The binder covered a stretch of loops on a BspA family leucine-rich repeat surface protein from Mycoplasma struthionis. Tryptophan, tyrosine and phenylalanine rings lay across this surface, with aspartates and lysines among them. All complexes described here were modeled, so every binding outcome is a prediction and none is a measurement.

The target, possibly one domain of the full protein: MSGMFDNAIWFNQPLNNWDVSSVINTSRMFNAALVFDQDINSWNVSNVKDMSGMFCDAWYFDESLDNWDTSNVENMRQMFSSAKFFDQNISSWDVSKVTDMTEMFNGAKYFKKILNKWNVKSLKKYDKVFEDTHLLENEKELVLSEWTTKIAQK

The starting design, an 84-residue minibinder: MKIIVKIIKGDKVVKEYEYDEEEMSKMENETIDPTNKDIEGLIKLAVKKLLKYFRKYGDDSDFELDLSKLEFGPPFKVILRLEN

The two are predicted to dock like this:
Amino acid sequence: MSGMFDNAIWFNQPLNNWDVSSVINTSRMFNAALVFDQDINSWNVSNVKDMSGMFCDAWYFDESLDNWDTSNVENMRQMFSSAKFFDQNISSWDVSKVTDMTEMFNGAKYFKKILNKWNVKSLKKYDKVFEDTHLLENEKELVLSEWTTKIAQK
Amino acid sequence: MKIIVKIIKGDKVVKEYEYDEEEMSKMENETIDPTNKDIEGLIKLAVKKLLKYFRKYGDDSDFELDLSKLEFGPPFKVILRLEN
């Protein structure tokens, strides 16, 4: 399913009945799907390893994803980069295998969730992860300080 | 309360208009599902989303849509500003 709706600017049809349980790679699936804003919280994503850029430039996407089992995901690079209105609570996600969060929320203008409790033990790359979000600078510093501590503990 | 829309080509404002409280109230209750090249629909969706976040956070910062980055996009930016 990598890139399936990449640049599908006007696509906004329901996908909640899709069986994605065998999918390993959803990279760029909704990249530049500007108006896509459908409920996909029912998806079984437990086998997915790569979610990089999945909602990159998905300007209007703001649906709940708190039911997703992310425990096998290794790559979240740019996953919500420029997802301008995304502000859903994903603090419940298991990110313990994620190695790359580079620009994960870069340009997610209204993102304001505090993810300091994420277990980022495997994280190697996170440059600009909260750049150009709605988080205050002290909120970014709090989260990154706690992440740096967990990364240092290896 | 109103939202001011500025359409900018290069560094020039080429169009400016606004949505007043009555128009914004209608948008909050309207399903807006833009299809093929519906730029007005994209702007209305942004208006509807900005109202939600203004009510939540009270933030009146400018919001920008750069349509020139779209594969087919027109060569302009849209600036939205909420004013009380």

The binder laid its second helix across the site, flanked by its third strand and by loops. Each step applied one or more mutations to the template, meaning the best design up to that point. Mutated positions always belong to the binder.

## Step 1: Leu70

With glutamate in place of Leu70, the design ranked far worse. This loop leucine had rested against the target's Leu34 and Trp59, and the variant had no reliable docked pose. A carboxylate is costly to pull out of water, and those nonpolar partners probably offered little in return. The starting design remained the template.

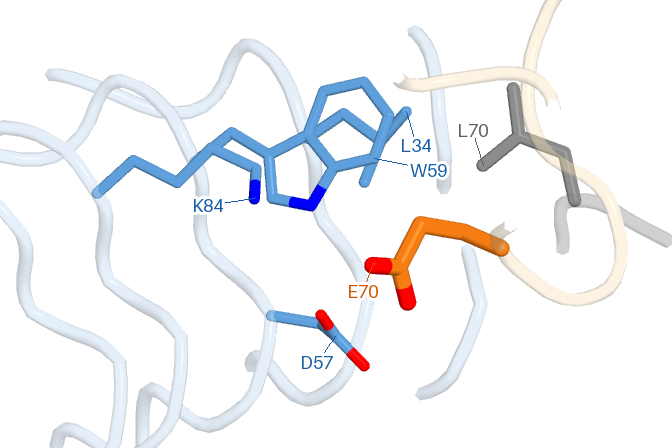
Glutamate in place of Leu70, overlaid on the template's pose near target Leu34 and Trp59, with the old side chain gray, the new one orange and target residues blue. Each close-up shows one of several predicted models, with close polar atoms joined by dashes; the text counts only contacts that most of the models share.

## Step 2: Leu42, Lys49 and Phe63

Valine in place of Leu42, glutamate in place of Lys49 and isoleucine in place of Phe63 together ranked far worse. On the second helix, Leu42 had touched the target's Trp10, and Lys49 had formed a salt bridge with its Asp37 while lying against its Tyr60 and Phe85. Phe63, on the third strand, had covered target Lys84, Phe85, Lys109 and Tyr110. No convincing complex emerged. The smaller hydrophobic side chains and the reversed charge were all plausible causes, which this step could not separate.

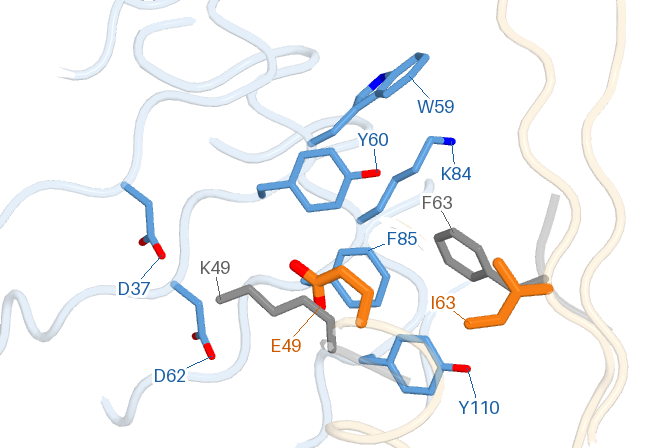
Isoleucine in place of Phe63 and glutamate in place of Lys49, overlaid on the template's pose near target Asp37, Tyr60, Phe85 and Tyr110.

## Step 3: Lys49

Serine in place of Lys49 ranked far worse than the template, and the binder's placement became uncertain. The helix lysine had done two jobs, pairing its charged tip with the target's Asp37 and laying its long carbon chain against target Tyr60 and Phe85. Serine was presumably too short for the rings, and it had no charge to offer.

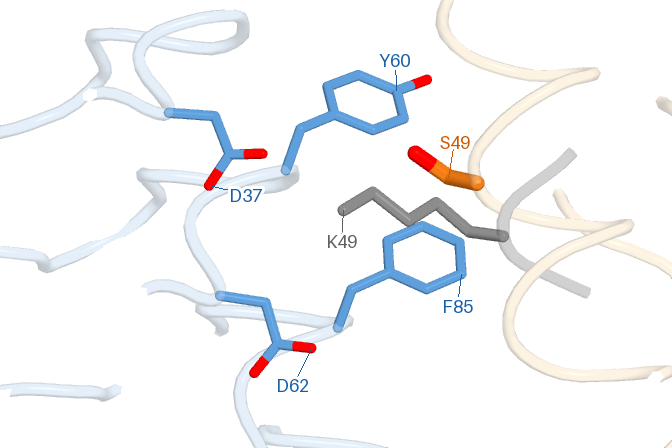
Serine in place of Lys49, with target Asp37, Tyr60, Asp62 and Phe85.

## Step 4: Leu70

A far worse ranking followed from aspartate in place of Leu70. As with glutamate, the model could not settle on a complex. Aspartate is close to leucine in size and shape, which suggested that the target's Leu34 and Trp59 needed a nonpolar neighbor in this loop and that filling the space was not enough.

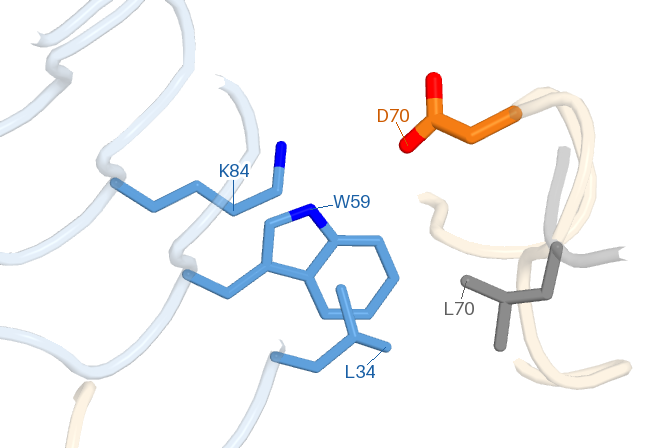
Aspartate in place of Leu70, overlaid on the template's pose beside target Leu34, Trp59 and Lys84.

## Step 5: Leu45, Tyr53 and Leu65

This step put tyrosine in place of Leu45, methionine in place of Tyr53 and valine in place of Leu65, and the design ranked worse. On the helix, Tyr45 met the target's Tyr60 as leucine had. Met53 still touched target Phe85 and Tyr110, but lost the tyrosine's contact with Asp87 and its hydrogen bonds to Asp62 and the Phe85 backbone. On the strand, the shorter Val65 reached target Trp59 but no longer Lys84, and the binder's Phe63 slipped off target Lys109 and Tyr110. New backbone hydrogen bonds elsewhere apparently did not compensate, though the cost could not be assigned to one mutation.

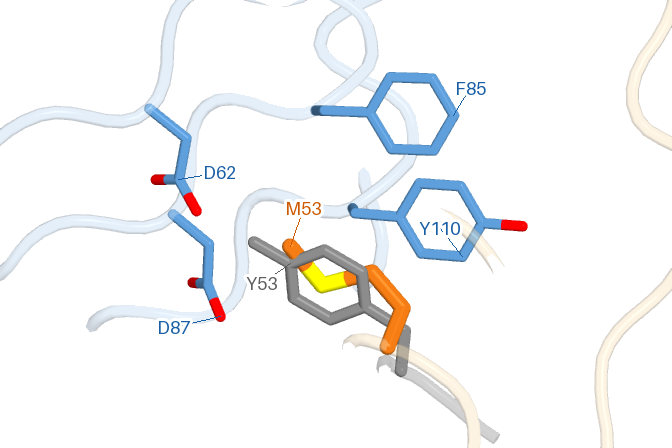
Methionine in place of Tyr53, with target Asp62, Phe85, Asp87 and Tyr110.

## Step 6: Ala46, Phe63 and Lys69

The design ranked worse with methionine in place of Ala46, aspartate in place of Phe63 and histidine in place of Lys69. Alanine had touched only the target's Tyr60, whereas Met46 reached from the helix to its Trp59 and Phe85 as well. Asp63 traded the ring's broad packing for a salt bridge with target Lys109, and His69, in a loop, only grazed the surface. The binder's Lys49 also lost its salt bridge, and its Leu42 lost a backbone hydrogen bond to target Tyr60. Either removing the ring or crowding the helix might have outweighed the gains.

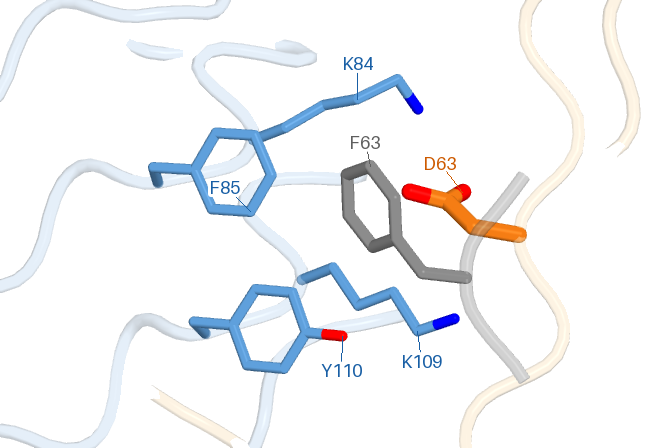
Aspartate in place of Phe63, with target Lys84, Phe85, Lys109 and Tyr110.

## Step 7: Lys49

On its own, glutamate in place of Lys49 ranked far worse. No dependable pose was found, but in the template's arrangement the acid would have faced the target's Asp37, likely turning attraction into repulsion. This mutation alone was enough to produce the kind of result seen in step 2, so the other mutations in that step could not be judged.

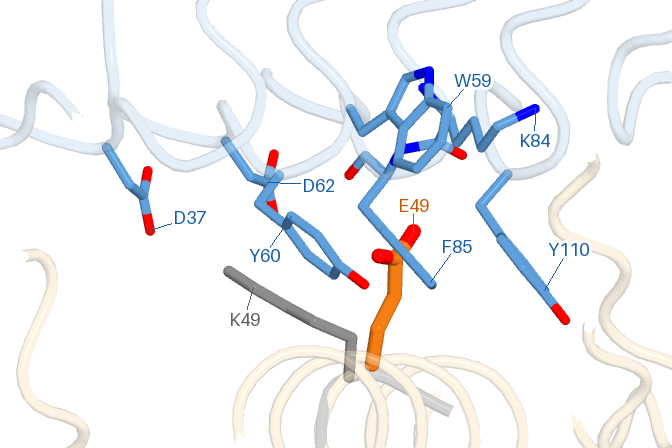
Glutamate in place of Lys49, overlaid on the template's pose near target Asp37, Tyr60, Asp62 and Phe85.

## Step 8: Leu50, Glu64 and Leu70

Combining methionine in place of Leu50, proline in place of Glu64 and arginine in place of Leu70 gave a design that ranked far worse. Leu50 had sat on the helix against the target's Phe85 and Tyr110, while Glu64 had only brushed its Lys84. The variant lacked a well-defined binding mode. Another charge beside target Leu34 and Trp59 fitted the earlier results at position 70, but proline, which lacks a backbone NH, could also have disturbed the third strand.

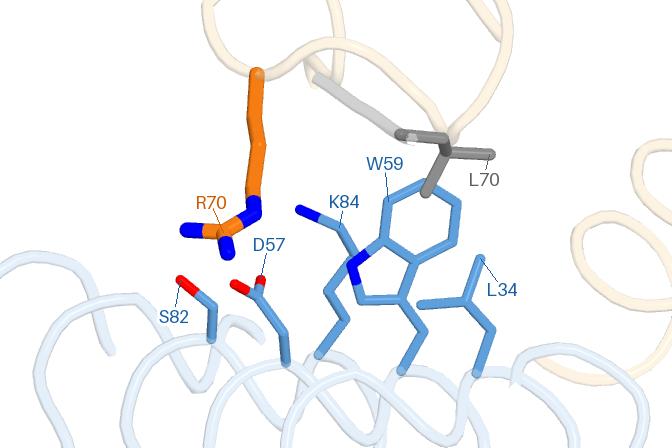
Arginine in place of Leu70, overlaid on the template's pose near target Leu34, Asp57 and Trp59.

## Step 9: Lys49

Tyrosine in place of Lys49 ranked worse, though by less than serine or glutamate had. The ring preserved the packing against the target's Tyr60 and Phe85, and the binder's Ala46 gained a backbone hydrogen bond to that Tyr60, but the salt bridge to target Asp37 was gone. Together, the substitutions suggested that nonpolar bulk here helped hold the helix in position and that the positive charge added a further benefit.

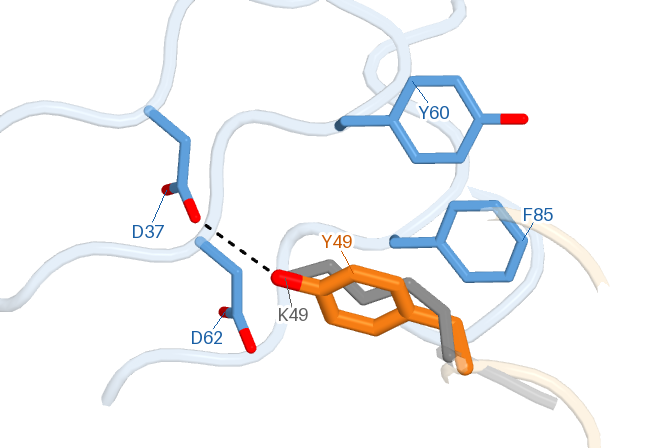
Tyrosine in place of Lys49, with target Asp37, Tyr60, Asp62 and Phe85.

## Step 10: Thr35, Lys52 and Leu65

With serine in place of Thr35, tryptophan in place of Lys52 and isoleucine in place of Leu65, the variant ranked far worse and could not be placed with confidence. Thr35, in a loop, had scarcely met the target's Trp10. Lys52 had formed a salt bridge from the helix to target Asp62, and Leu65 had leaned from the strand onto target Trp59 and Lys84. Exchanging the lysine for a bulky neutral ring was the most drastic change, but its effect was not isolated.

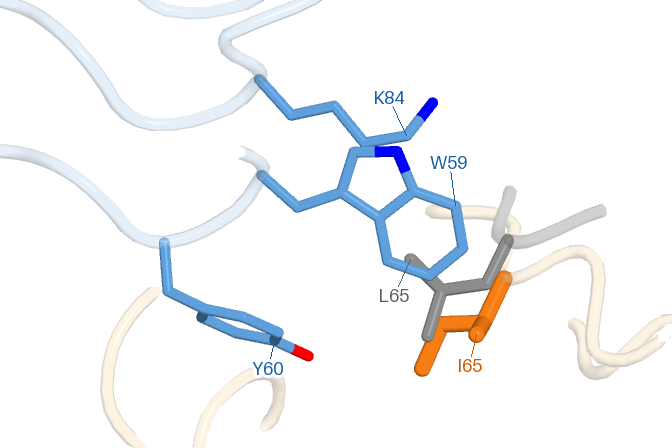
Isoleucine in place of Leu65, with target Trp59, Tyr60 and Lys84.

## Step 11: Glu64

Alanine in place of Glu64 ranked about the same, and the template was kept. Both side chains at this strand position made only glancing contact with the target's Lys84. Hydrogen bonds from the binder's Tyr53 to target Asp62 and from its Tyr57 to target Asp87 disappeared without an evident penalty, hinting that neither was essential.

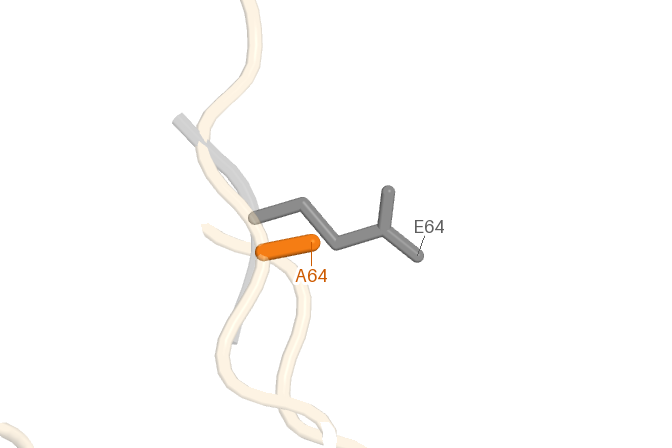
Alanine in place of Glu64, with no target residue near enough to be drawn.

## Step 12: Leu45

Introduced alone, tyrosine in place of Leu45 ranked worse. It lay against the target's Tyr60 just as the helix leucine had, and hydrogen bonds were added from the binder's Lys49 to the backbone of target Tyr60 and from the binder's Glu64 backbone to target Lys84. These contacts did not explain the decline. The mutation may also have accounted for some of the loss in step 5.

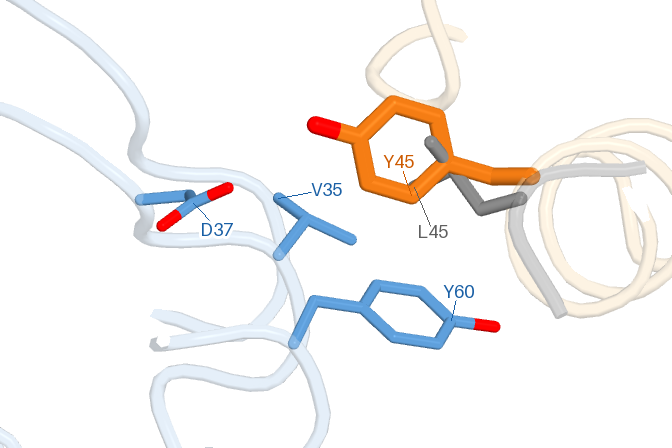
Tyrosine in place of Leu45, with target Val35, Asp37 and Tyr60.

## Step 13: Thr35, Ala46 and Tyr57

Aspartate in place of Thr35, serine in place of Ala46 and lysine in place of Tyr57 jointly ranked far worse, leaving no trustworthy pose. The first two put more polar groups near the target's Trp10 and Tyr60. Tyr57, toward the end of the helix, had packed against target Lys112 and His134 and hydrogen bonded to Asp87. Lysine there removed the ring and brought a positive charge toward target Lys112 and Lys113. Any of the mutations could have contributed.

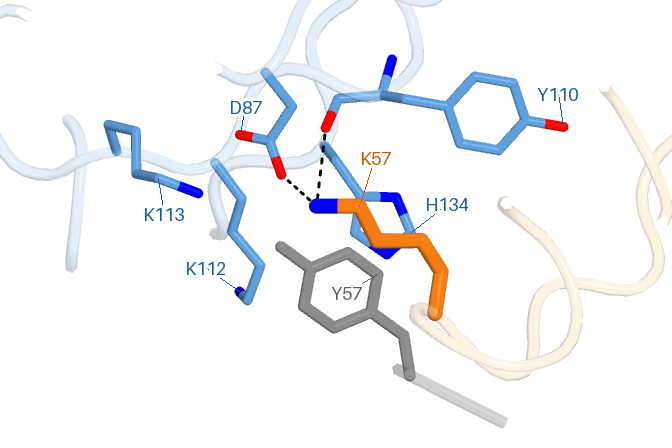
Lysine in place of Tyr57, with target Asp87, Tyr110, Lys112, Lys113 and His134.

## Step 14: Leu42

Lysine in place of Leu42 left the design ranking far worse, with its docking unresolved. From the early part of the helix, leucine had pressed against the target's Trp10 while its backbone hydrogen bonded to target Tyr60. Lysine has the same backbone groups, so the likelier problem was a flexible, charged side chain where a compact hydrophobic one had fitted.

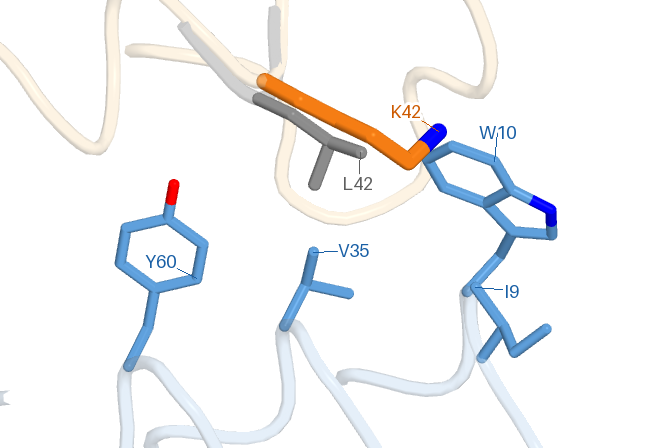
Lysine in place of Leu42, overlaid on the template's pose near target Ile9, Trp10, Val35 and Tyr60.

## Step 15: Tyr57

The variant with serine in place of Tyr57 ranked far worse and had no credible pose. Serine retained a hydroxyl but could neither hold it as far out nor supply a ring for the target's Lys112 and His134. Since the hydrogen bond to target Asp87 had been lost harmlessly in step 11, the ring was probably the more valuable part. The lysine in step 13 had lacked it too.

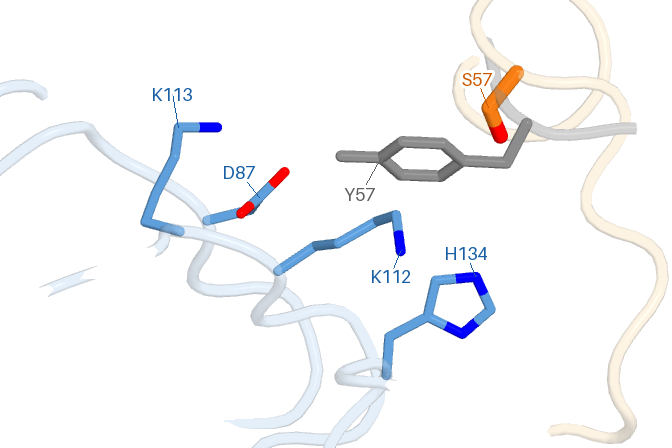
Serine in place of Tyr57, with target Asp87, Lys112, Lys113 and His134.

## Step 16: Ile4, Tyr53 and Asp59

Threonine in place of Ile4, phenylalanine in place of Tyr53 and glutamate in place of Asp59 together ranked better, and this design became the template. Position 4, on the first strand, made no lasting target contact before or after. Phe53 gave up the tyrosine's links to the target's Asp62, Phe85 and Asp87, kept Tyr110, and now lay against Lys112 and His134. In the loop after the helix, Asp59 had merely touched target His134, whereas the longer Glu59 hydrogen bonded to it and formed a salt bridge with target Lys112.

The binder's Lys49 and Lys56 also gained hydrogen bonds to the target backbone, while its Phe63 and Leu65 lost some packing. A closer fit around target Lys112 and His134 was a reasonable explanation, but no single mutation could be credited.

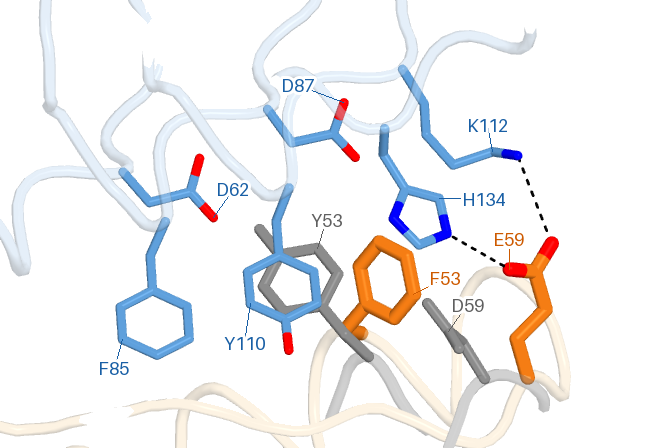
Phenylalanine in place of Tyr53 and glutamate in place of Asp59, with target Asp62, Phe85, Asp87, Tyr110, Lys112 and His134.

## Step 17: Pro34

On the new template, threonine in place of Pro34 ranked better and was carried forward. The loop proline had been touching the target's Asn12 and Val35, and threonine rested on its Trp10 instead. Removing proline's backbone constraint may have let the loop settle against that ring, although the change in contacts alone did not establish the cause.

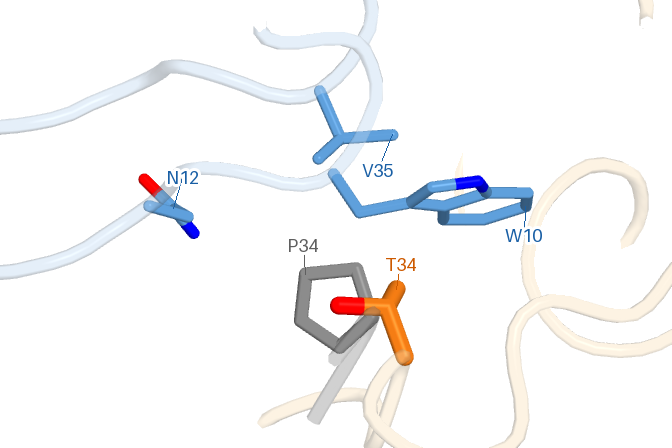
Threonine in place of Pro34, with target Trp10, Asn12 and Val35.

## The resulting design

The design from step 17 was the best overall. It carried Thr4, Thr34, Phe53 and Glu59, ranked far better than the starting design, and had a confidently predicted interface.

Its sequence: MKITVKIIKGDKVVKEYEYDEEEMSKMENETIDTTNKDIEGLIKLAVKKLLKFFRKYGEDSDFELDLSKLEFGPPFKVILRLEN

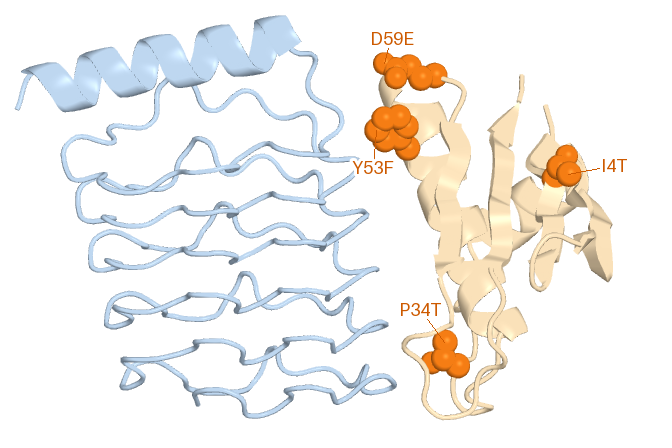
The whole final complex, with the target pale blue, the binder pale orange and side chains that differ from the start shown as orange spheres.

## What this target wanted

The predictions favored a binder that covered the target's exposed rings with nonpolar groups and met the neighboring charges with opposite ones. The clearest preferences on the binder were leucine at 42 against target Trp10, leucine at 70 against target Leu34, and tyrosine at 57 against target Lys112. Position 49 did best with a long, positive side chain that could cross target Tyr60 and Phe85 and reach Asp37. Leucine was preferred to tyrosine at 45, and threonine to proline at 34.

Phe53 and Glu59, beside target Lys112 and His134, were favored only as part of a combination. The binder's Ala46, Leu50, Lys52, Phe63 and Leu65 also stayed in the interface, but were never varied singly, so their requirements were less certain. Position 64 tolerated alanine.

The predictions weighed against a charge at binder position 42 or 70, a short or acidic residue at 49, and loss of the ring at 57. Additional contacts were an unreliable guide, since several variants gained hydrogen bonds and still ranked worse.